Researcher: The target is the ribonuclease P protein component: MMHPGGERIQKRDKLLKRSKFLYLARYGHSVHNRYFVVAYCSNRFGRPRLGVTVTRKIGGAVVRNRLKRIVREYFRRHRHQIGESRDINVIAKKAAANVSTGQAFAALEYLFGKIREHTD

The starting nanobody is: EVQLVESGGGLVQAGGSLRLSCAASGFTIDDSFMYWYRQAPGKEREWVAAIYLDEIIDYADSVKGRFTISRDNSKNTVYLQMNSLKPEDTAVYYCNVKDFSGSPYPRNYWGQGTQVTVSS

Computed backbone of the complex, before any changes:
Amino acid sequence: MMHPGGERIQKRDKLLKRSKFLYLARYGHSVHNRYFVVAYCSNRFGRPRLGVTVTRKIGGAVVRNRLKRIVREYFRRHRHQIGESRDINVIAKKAAANVSTGQAFAALEYLFGKIREHTD
Amino acid sequence: EVQLVESGGGLVQAGGSLRLSCAASGFTIDDSFMYWYRQAPGKEREWVAAIYLDEIIDYADSVKGRFTISRDNSKNTVYLQMNSLKPEDTAVYYCNVKDFSGSPYPRNYWGQGTQVTVSS
Repeated sequence: MMHPGGERIQKRDKLLKRSKFLYLARYGHSVHNRYFVVAYCSNRFGRPRLGVTVTRKIGGAVVRNRLKRIVREYFRRHRHQIGESRDINVIAKKAAANVSTGQAFAALEYLFGKIREHTD
Repeated sequence: EVQLVESGGGLVQAGGSLRLSCAASGFTIDDSFMYWYRQAPGKEREWVAAIYLDEIIDYADSVKGRFTISRDNSKNTVYLQMNSLKPEDTAVYYCNVKDFSGSPYPRNYWGQGTQVTVSS
């Protein structure tokens, strides 16, 4: 069943440049677990925007594209819970190479919970 | 308990070199974002360098080409090699982590700092 916030990701909802990752990591905030890092900061656009970073060290194209799909699906389902006006980059760690969709969603939910509990 | 312990500071003449170390305990640095900051007397603490993942490193413009950040995961230690030192590099240098795998919530952890003094 589609989550209430399950609208498709549009081009305007995407971070388009690798340079956004460096800015978020340098000036923003980050939360970490075994599988992912989520880097984030405020933006001026009134909506969350998503970038996904999966390097070649994680695996081949099939593995990398699968991880990107999983993260994008999580975002599509849960964007309304992430908060407004944030740029977000989800970075896959080495341990995520063989993660199941269920494990990945749980890991992302945990990380976004960390963000929500410590925005102050 | 998380601890960061900086060492390697000292007095050096302009043009000289120093290597700073940050020994971490209570978490594993290999999948964390690790940062160096510095603070000169009467000034705000400023970011110097970061090592995000093994292949992604970032520097402040003022130190690019002169400073090199690295880590040794087997010693759980981050390094800052500082070459071609200038008097304006004089500061207390701090190691920092903002979150790590296994943490219940993100927060800044700082070492006590190590003094670097560059004489003319």

Modeller: All structures and binding effects here are computed, not measured.

Researcher: Numbering each chain sequentially, the first trial is Tyr52Phe/Phe100Trp in the binder. What happens?

Modeller: Tyr52, in CDR2, rests against target Phe21, Leu22 and Ala25, while Phe100, in CDR3, grazes target His32 and Lys114. The pair is predicted to diminish binding, so the starting design remains the baseline. No reliable pose emerges, and either the missing hydroxyl or the larger ring could be responsible.

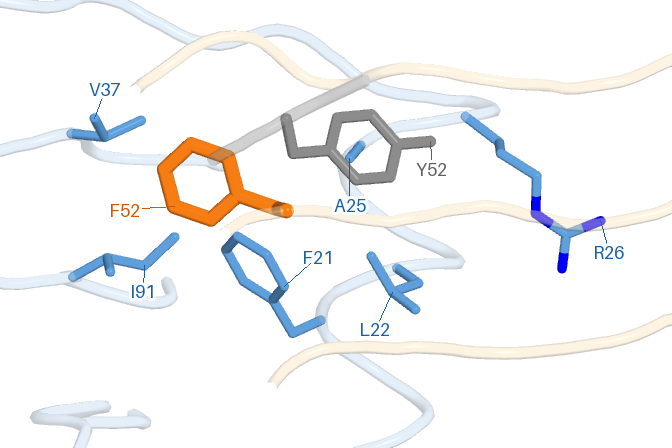
Tyr52Phe, with the old side chain gray, the new one orange, and target residues, including Phe21, Leu22 and Ala25, blue. Only one of the repeated predictions is pictured each time, with dashes for its possible hydrogen bonds; only those that persist from model to model count as bonds in the text.

Researcher: What about Leu53Phe in CDR2?

Modeller: Leu53 just reaches target Ile91. The calculation favors this substitution, and it becomes the baseline. Phe53 lies against target Lys57 and Ile91, perhaps because the ring covers more nonpolar surface. The pose also shifts: binder Phe100 gains a backbone hydrogen bond to target His32, while binder Asp31 loses its salt bridge to target Lys93.

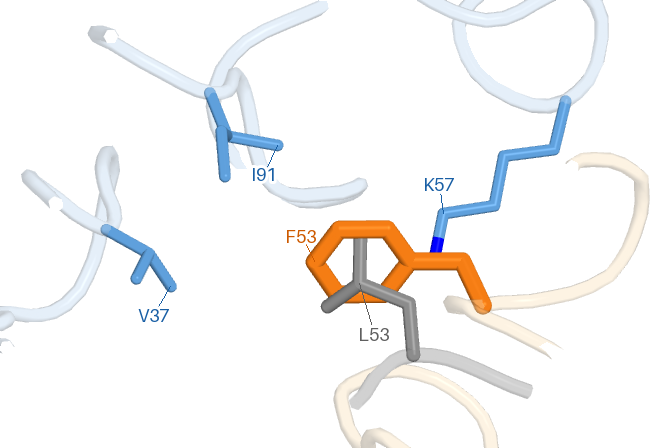
Leu53Phe, with target Val37, Lys57 and Ile91.

Researcher: And Asp99Arg/Phe100Gln in CDR3?

Modeller: Asp99 brushes target His32. Phe100 sits against target His32 and Val37, and its backbone hydrogen-bonds to His32 and Lys93. The pair is strongly disfavored by the calculation and is dropped. There is no dependable pose, but adding positive charge near a basic surface and removing aromatic packing are both plausible costs.

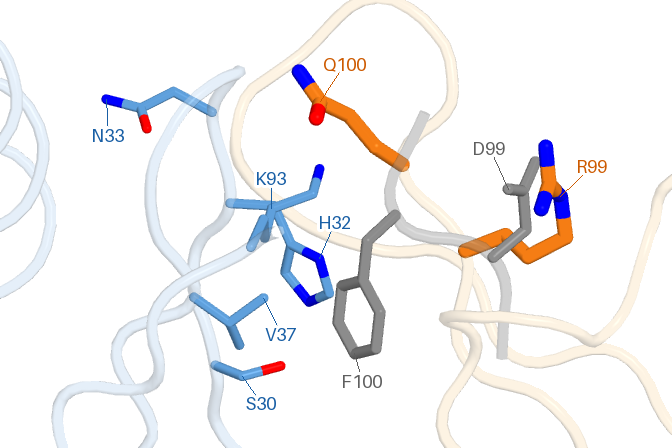
Asp99Arg/Phe100Gln, with target His32, Val37 and Lys93.

Researcher: How does Glu55Gln in CDR2 fare?

Modeller: Glu55 has no persistent target contact in this baseline. The substitution is predicted to diminish binding greatly, so glutamate stays. The variant cannot be placed reliably, and contacts don't explain the loss. Longer-range attraction to the target's positive charges may matter.

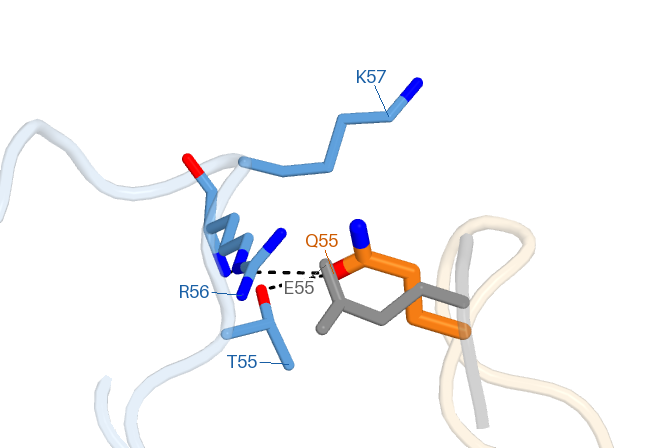
Glu55Gln, with target Thr55, Arg56 and Lys57.

Researcher: What does Asp31Glu/Phe53Leu do?

Modeller: Asp31, in CDR1, forms a salt bridge with target Lys57 and touches Lys93, while Phe53 contacts target Lys57 and Ile91. The pair is predicted to boost binding and becomes the baseline. Glu31 lies along target Lys93 and Lys94, hydrogen-bonding to the Lys94 backbone. Leu53 meets target Thr55, and binder Asp54 now pairs with target Lys57. With leucine restored, only Asp31Glu separates this design from the start, so it accounts for the gain over that design, probably through its longer reach.

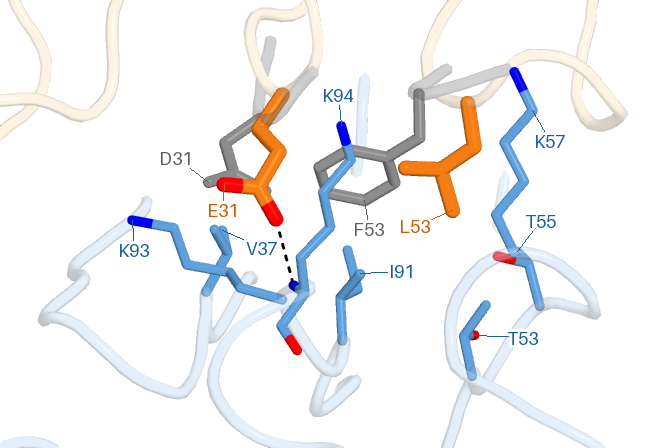
Asp31Glu/Phe53Leu, with target Thr55, Lys57, Ile91, Lys93 and Lys94.

Researcher: What about Glu31His?

Modeller: Glu31 contacts target Lys93 and Lys94, with that hydrogen bond to the backbone. The calculation disfavors histidine, and the baseline holds. His31 keeps only the Lys93 contact, suggesting that the bond to Lys94, the negative charge or both are useful.

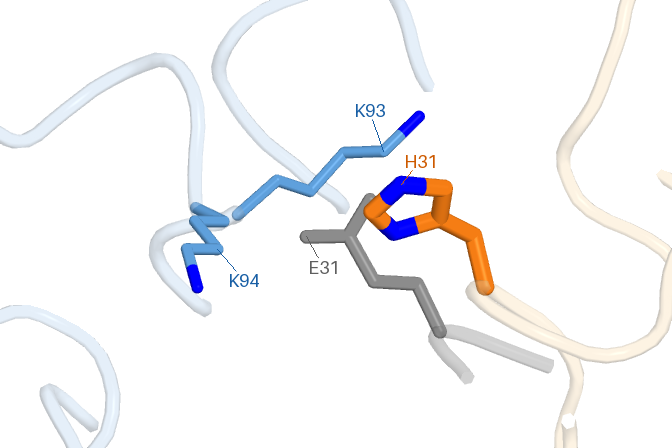
Glu31His, with target Lys93 and Lys94.

Researcher: And Ile56Thr/Ser103Asp?

Modeller: Ile56, in CDR2, leans on target Phe21, and Ser103, in CDR3, skims target His32. Together the substitutions are predicted to diminish binding, and neither is kept. Thr56 only grazes target Arg18 and Leu22, Asp103 meets target Asn33, and binder Asp54 loses its salt bridge. Lost hydrophobic packing may contribute, though this trial cannot separate the two.

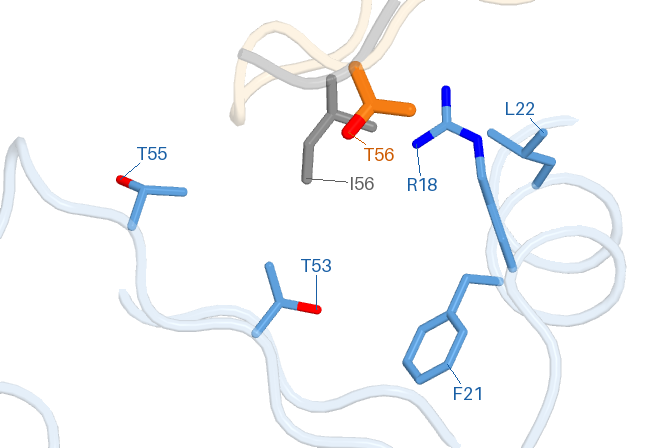
Ile56Thr, with target Arg18, Phe21 and Leu22.

Researcher: What comes of Glu31Ile/Tyr52Phe?

Modeller: Glu31 engages target Lys93 and Lys94, while Tyr52 lies against a target helix at Leu22, Ala25 and Arg26. The calculation strongly disfavors the pair, so the baseline stands. No trustworthy pose results. Each substitution removes a polar group, and either loss could matter.

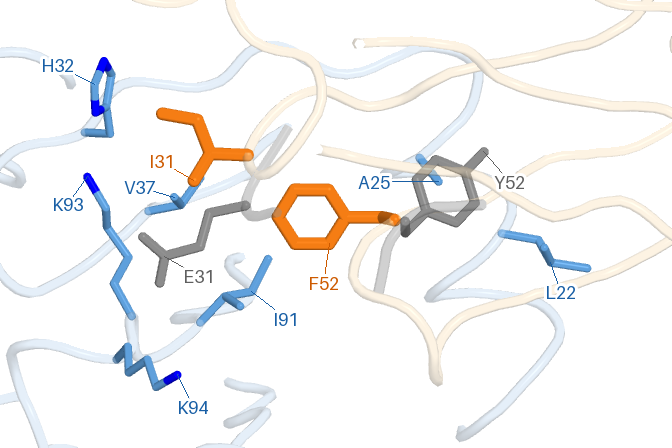
Glu31Ile/Tyr52Phe, with target Leu22, Ala25, Lys93 and Lys94.

Researcher: How about Ser101Tyr in CDR3?

Modeller: Ser101 makes only glancing contact with target His32. Tyrosine is predicted to diminish binding sharply and is not kept. It reaches target Asn33 and Arg34, but the pose shifts and CDR2 loses contacts with target Thr55, Arg56 and Lys57. Accommodating the ring seems to pull that loop out of position.

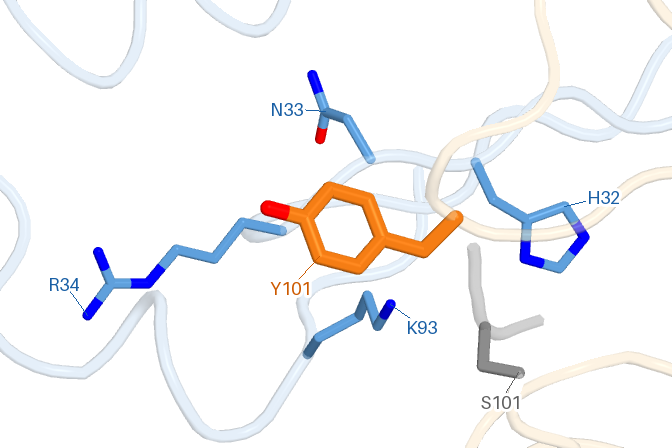
Ser101Tyr, with target His32, Asn33 and Arg34.

Researcher: What does Asp30Trp in CDR1 do?

Modeller: Asp30 forms a salt bridge with target Lys94. This substitution is heavily disfavored by the calculation, so aspartate stays. Trp30 finds no lasting partner, apparently giving up a charge pair for nothing in return.

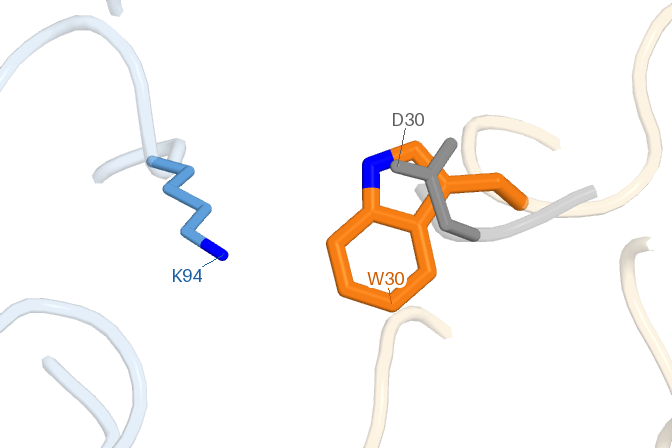
Asp30Trp, with target Lys94.

Researcher: And Ile56Thr alone?

Modeller: Ile56 rests on target Phe21. Threonine is predicted to diminish binding and is set aside. Again it only brushes target Arg18 and Leu22, and the bridge from binder Asp54 to target Lys57 disappears, although binder Glu55 pairs with that lysine instead. The smaller, more polar side chain probably suits the aromatic ring less well. This could explain the earlier paired result without Ser103Asp.

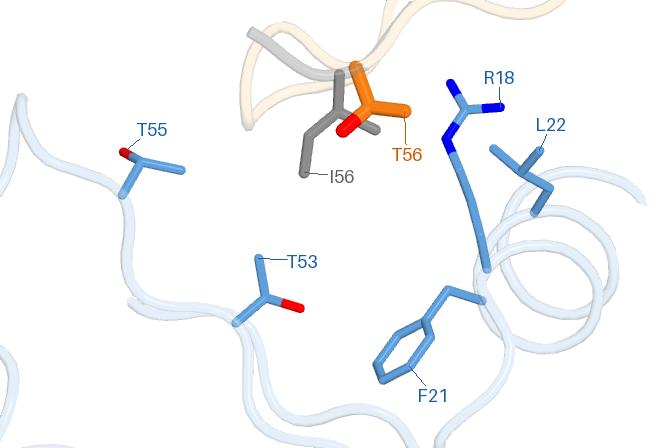
Ile56Thr, with target Arg18, Phe21, Leu22, Thr53 and Thr55.

Researcher: What happens with Glu31Tyr/Ser101Asn?

Modeller: Glu31 lies along target Lys93 and Lys94, and Ser101 grazes target His32. The calculation disfavors the pair by a wide margin, leaving the baseline unchanged. Without a reliable pose, I can only suspect the loss of an acid beside two lysines.

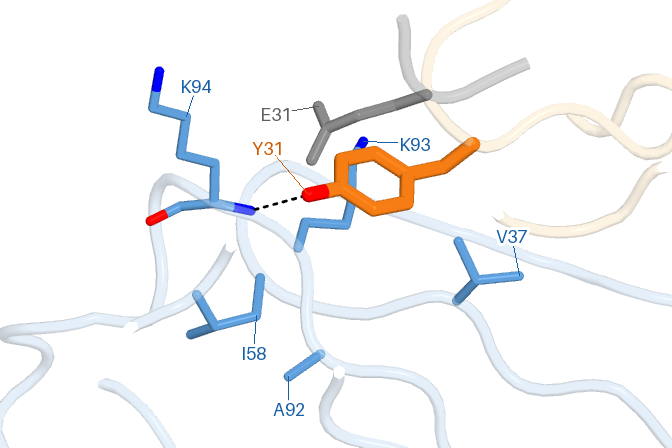
Glu31Tyr, with target Ala92, Lys93 and Lys94.

Researcher: How does Glu55Gln fare on this baseline?

Modeller: Glu55 now touches target Thr55 and hydrogen-bonds to the backbone of target Arg56. Glutamine is again predicted to diminish binding greatly and is dropped. It gives no dependable pose. Since it preserves size and can still form hydrogen bonds, charge is the likely difference.

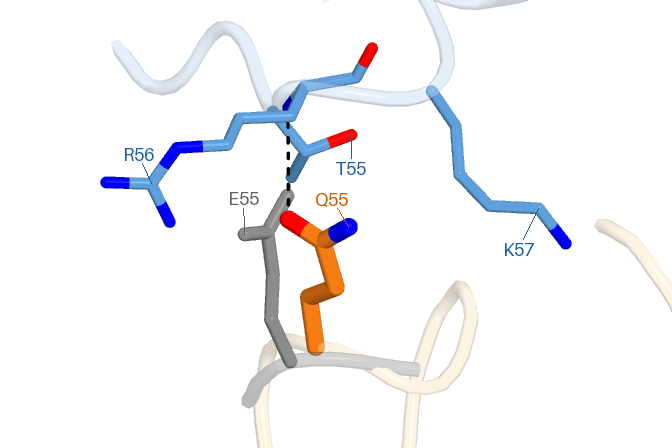
Glu55Gln, with target Thr55, Arg56 and Lys57.

Researcher: And Ser101Asn by itself?

Modeller: Ser101 lightly touches target His32. Predicted binding is essentially unchanged, so serine stays. Asn101 makes the same faint contact. That points to Glu31Tyr as the likely cost in the earlier pair.

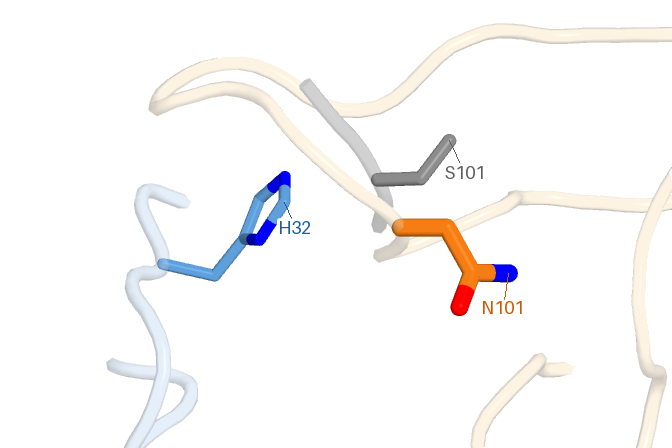
Ser101Asn, with target His32.

Researcher: What about Ser103Tyr?

Modeller: Ser103 also just reaches target His32. Tyrosine is strongly disfavored by the calculation and is not carried forward. With no reliable pose, contacts offer no explanation, though a bulky ring might disturb the shape of CDR3.

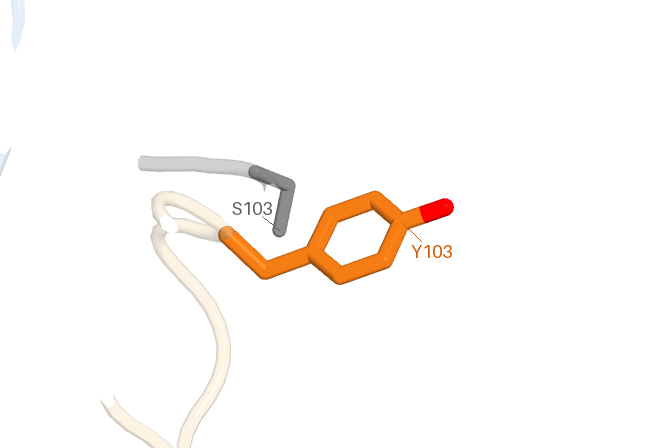
Ser103Tyr laid onto the baseline's pose, with no target residue close enough to draw.

Researcher: What does Glu55Trp do?

Modeller: Glu55 contacts target Thr55 and the Arg56 backbone. Tryptophan is predicted to diminish binding severely, so the baseline holds. It hydrogen-bonds to target Thr55 and lies against Thr55 and Lys57, but the pose shifts. Binder Glu31 loses its bond to target Lys94, and binder Tyr52 leaves target Leu22 and Ala25. Bulk may add to the cost, but lost charge is what it shares with glutamine.

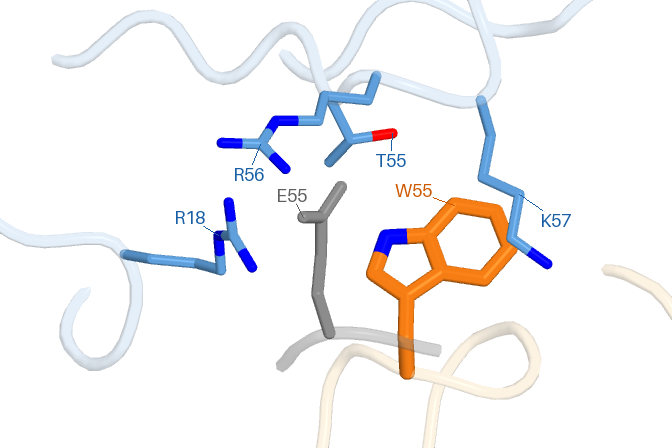
Glu55Trp, with target Thr55, Arg56 and Lys57.

Researcher: And Tyr35Trp in CDR1?

Modeller: Tyr35 skims target Ala25 and Arg26. This substitution is predicted to boost binding and joins the baseline. Trp35 settles against target Arg26, and the backbone of binder Asp30 gains a hydrogen bond to target Lys57. The broader ring probably offers the arginine more surface, possibly with a cation–π interaction.

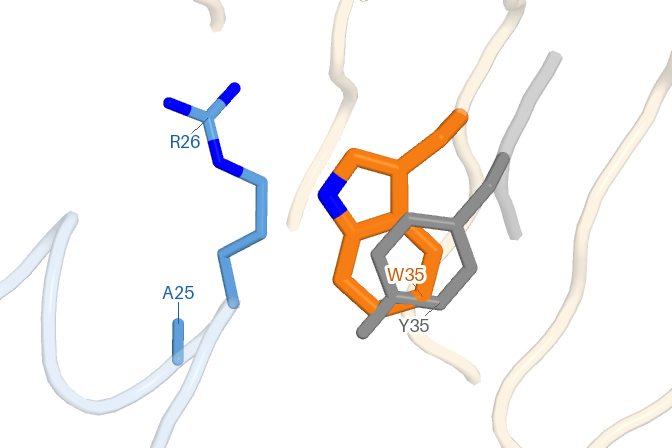
Tyr35Trp, with target Ala25 and Arg26.

Researcher: How about Asp54Glu in CDR2?

Modeller: Asp54 forms a salt bridge with target Lys57. The calculation strongly disfavors glutamate, so aspartate remains. Glu54 hardly contacts that lysine, binder Asp30 loses its bond to it, and binder Pro104 leaves target Lys114. The charge is unchanged, so this site seems to need the shorter side chain.

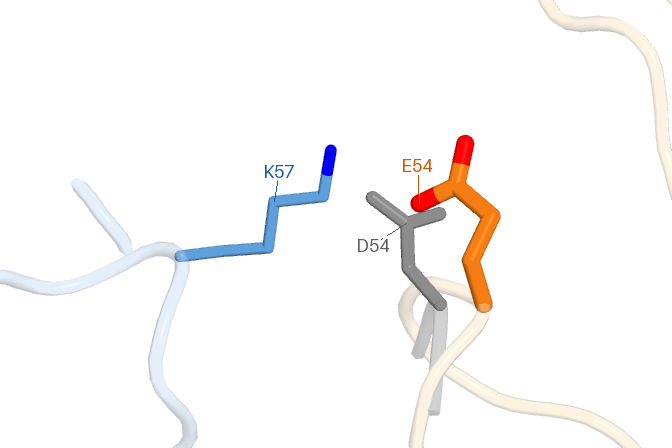
Asp54Glu, with target Lys57.

Researcher: Which design is best overall?

Modeller: The one carrying Asp31Glu/Tyr35Trp: EVQLVESGGGLVQAGGSLRLSCAASGFTIDESFMWWYRQAPGKEREWVAAIYLDEIIDYADSVKGRFTISRDNSKNTVYLQMNSLKPEDTAVYYCNVKDFSGSPYPRNYWGQGTQVTVSS

The calculation favors it far above the start, with moderate confidence in the modelled interface.

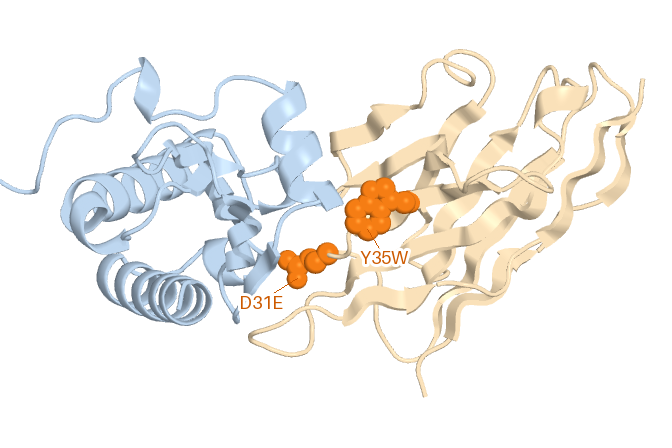
The final complex, with the target pale blue, the binder pale orange, and side chains that differ from the start as orange spheres.

Researcher: What does this target want from a binder?

Modeller: The predictions favor acids of the appropriate length facing its basic residues. In the binder, that means Asp30, Glu31 along target Lys93 and Lys94, Asp54 paired with target Lys57, and Glu55 beside target Thr55 and Arg56.

They also favor hydrophobic and aromatic cover for the target helix: binder Ile56 on Phe21, Tyr52 across Phe21, Leu22 and Ala25, and Trp35 on Arg26. Binder Phe100 covers target His32 and Val37, although neither it nor Tyr52 is varied alone. Binder position 53 accommodates leucine or phenylalanine near target Ile91.

The predictions argue against removing those acids, lengthening Asp54, or putting threonine at binder position 56. They also disfavor tyrosine at binder positions 101 and 103, where serine serves and 101 tolerates asparagine. A larger ring appears useful where it builds on a light contact, and costly where it replaces an acid or dislodges CDR2.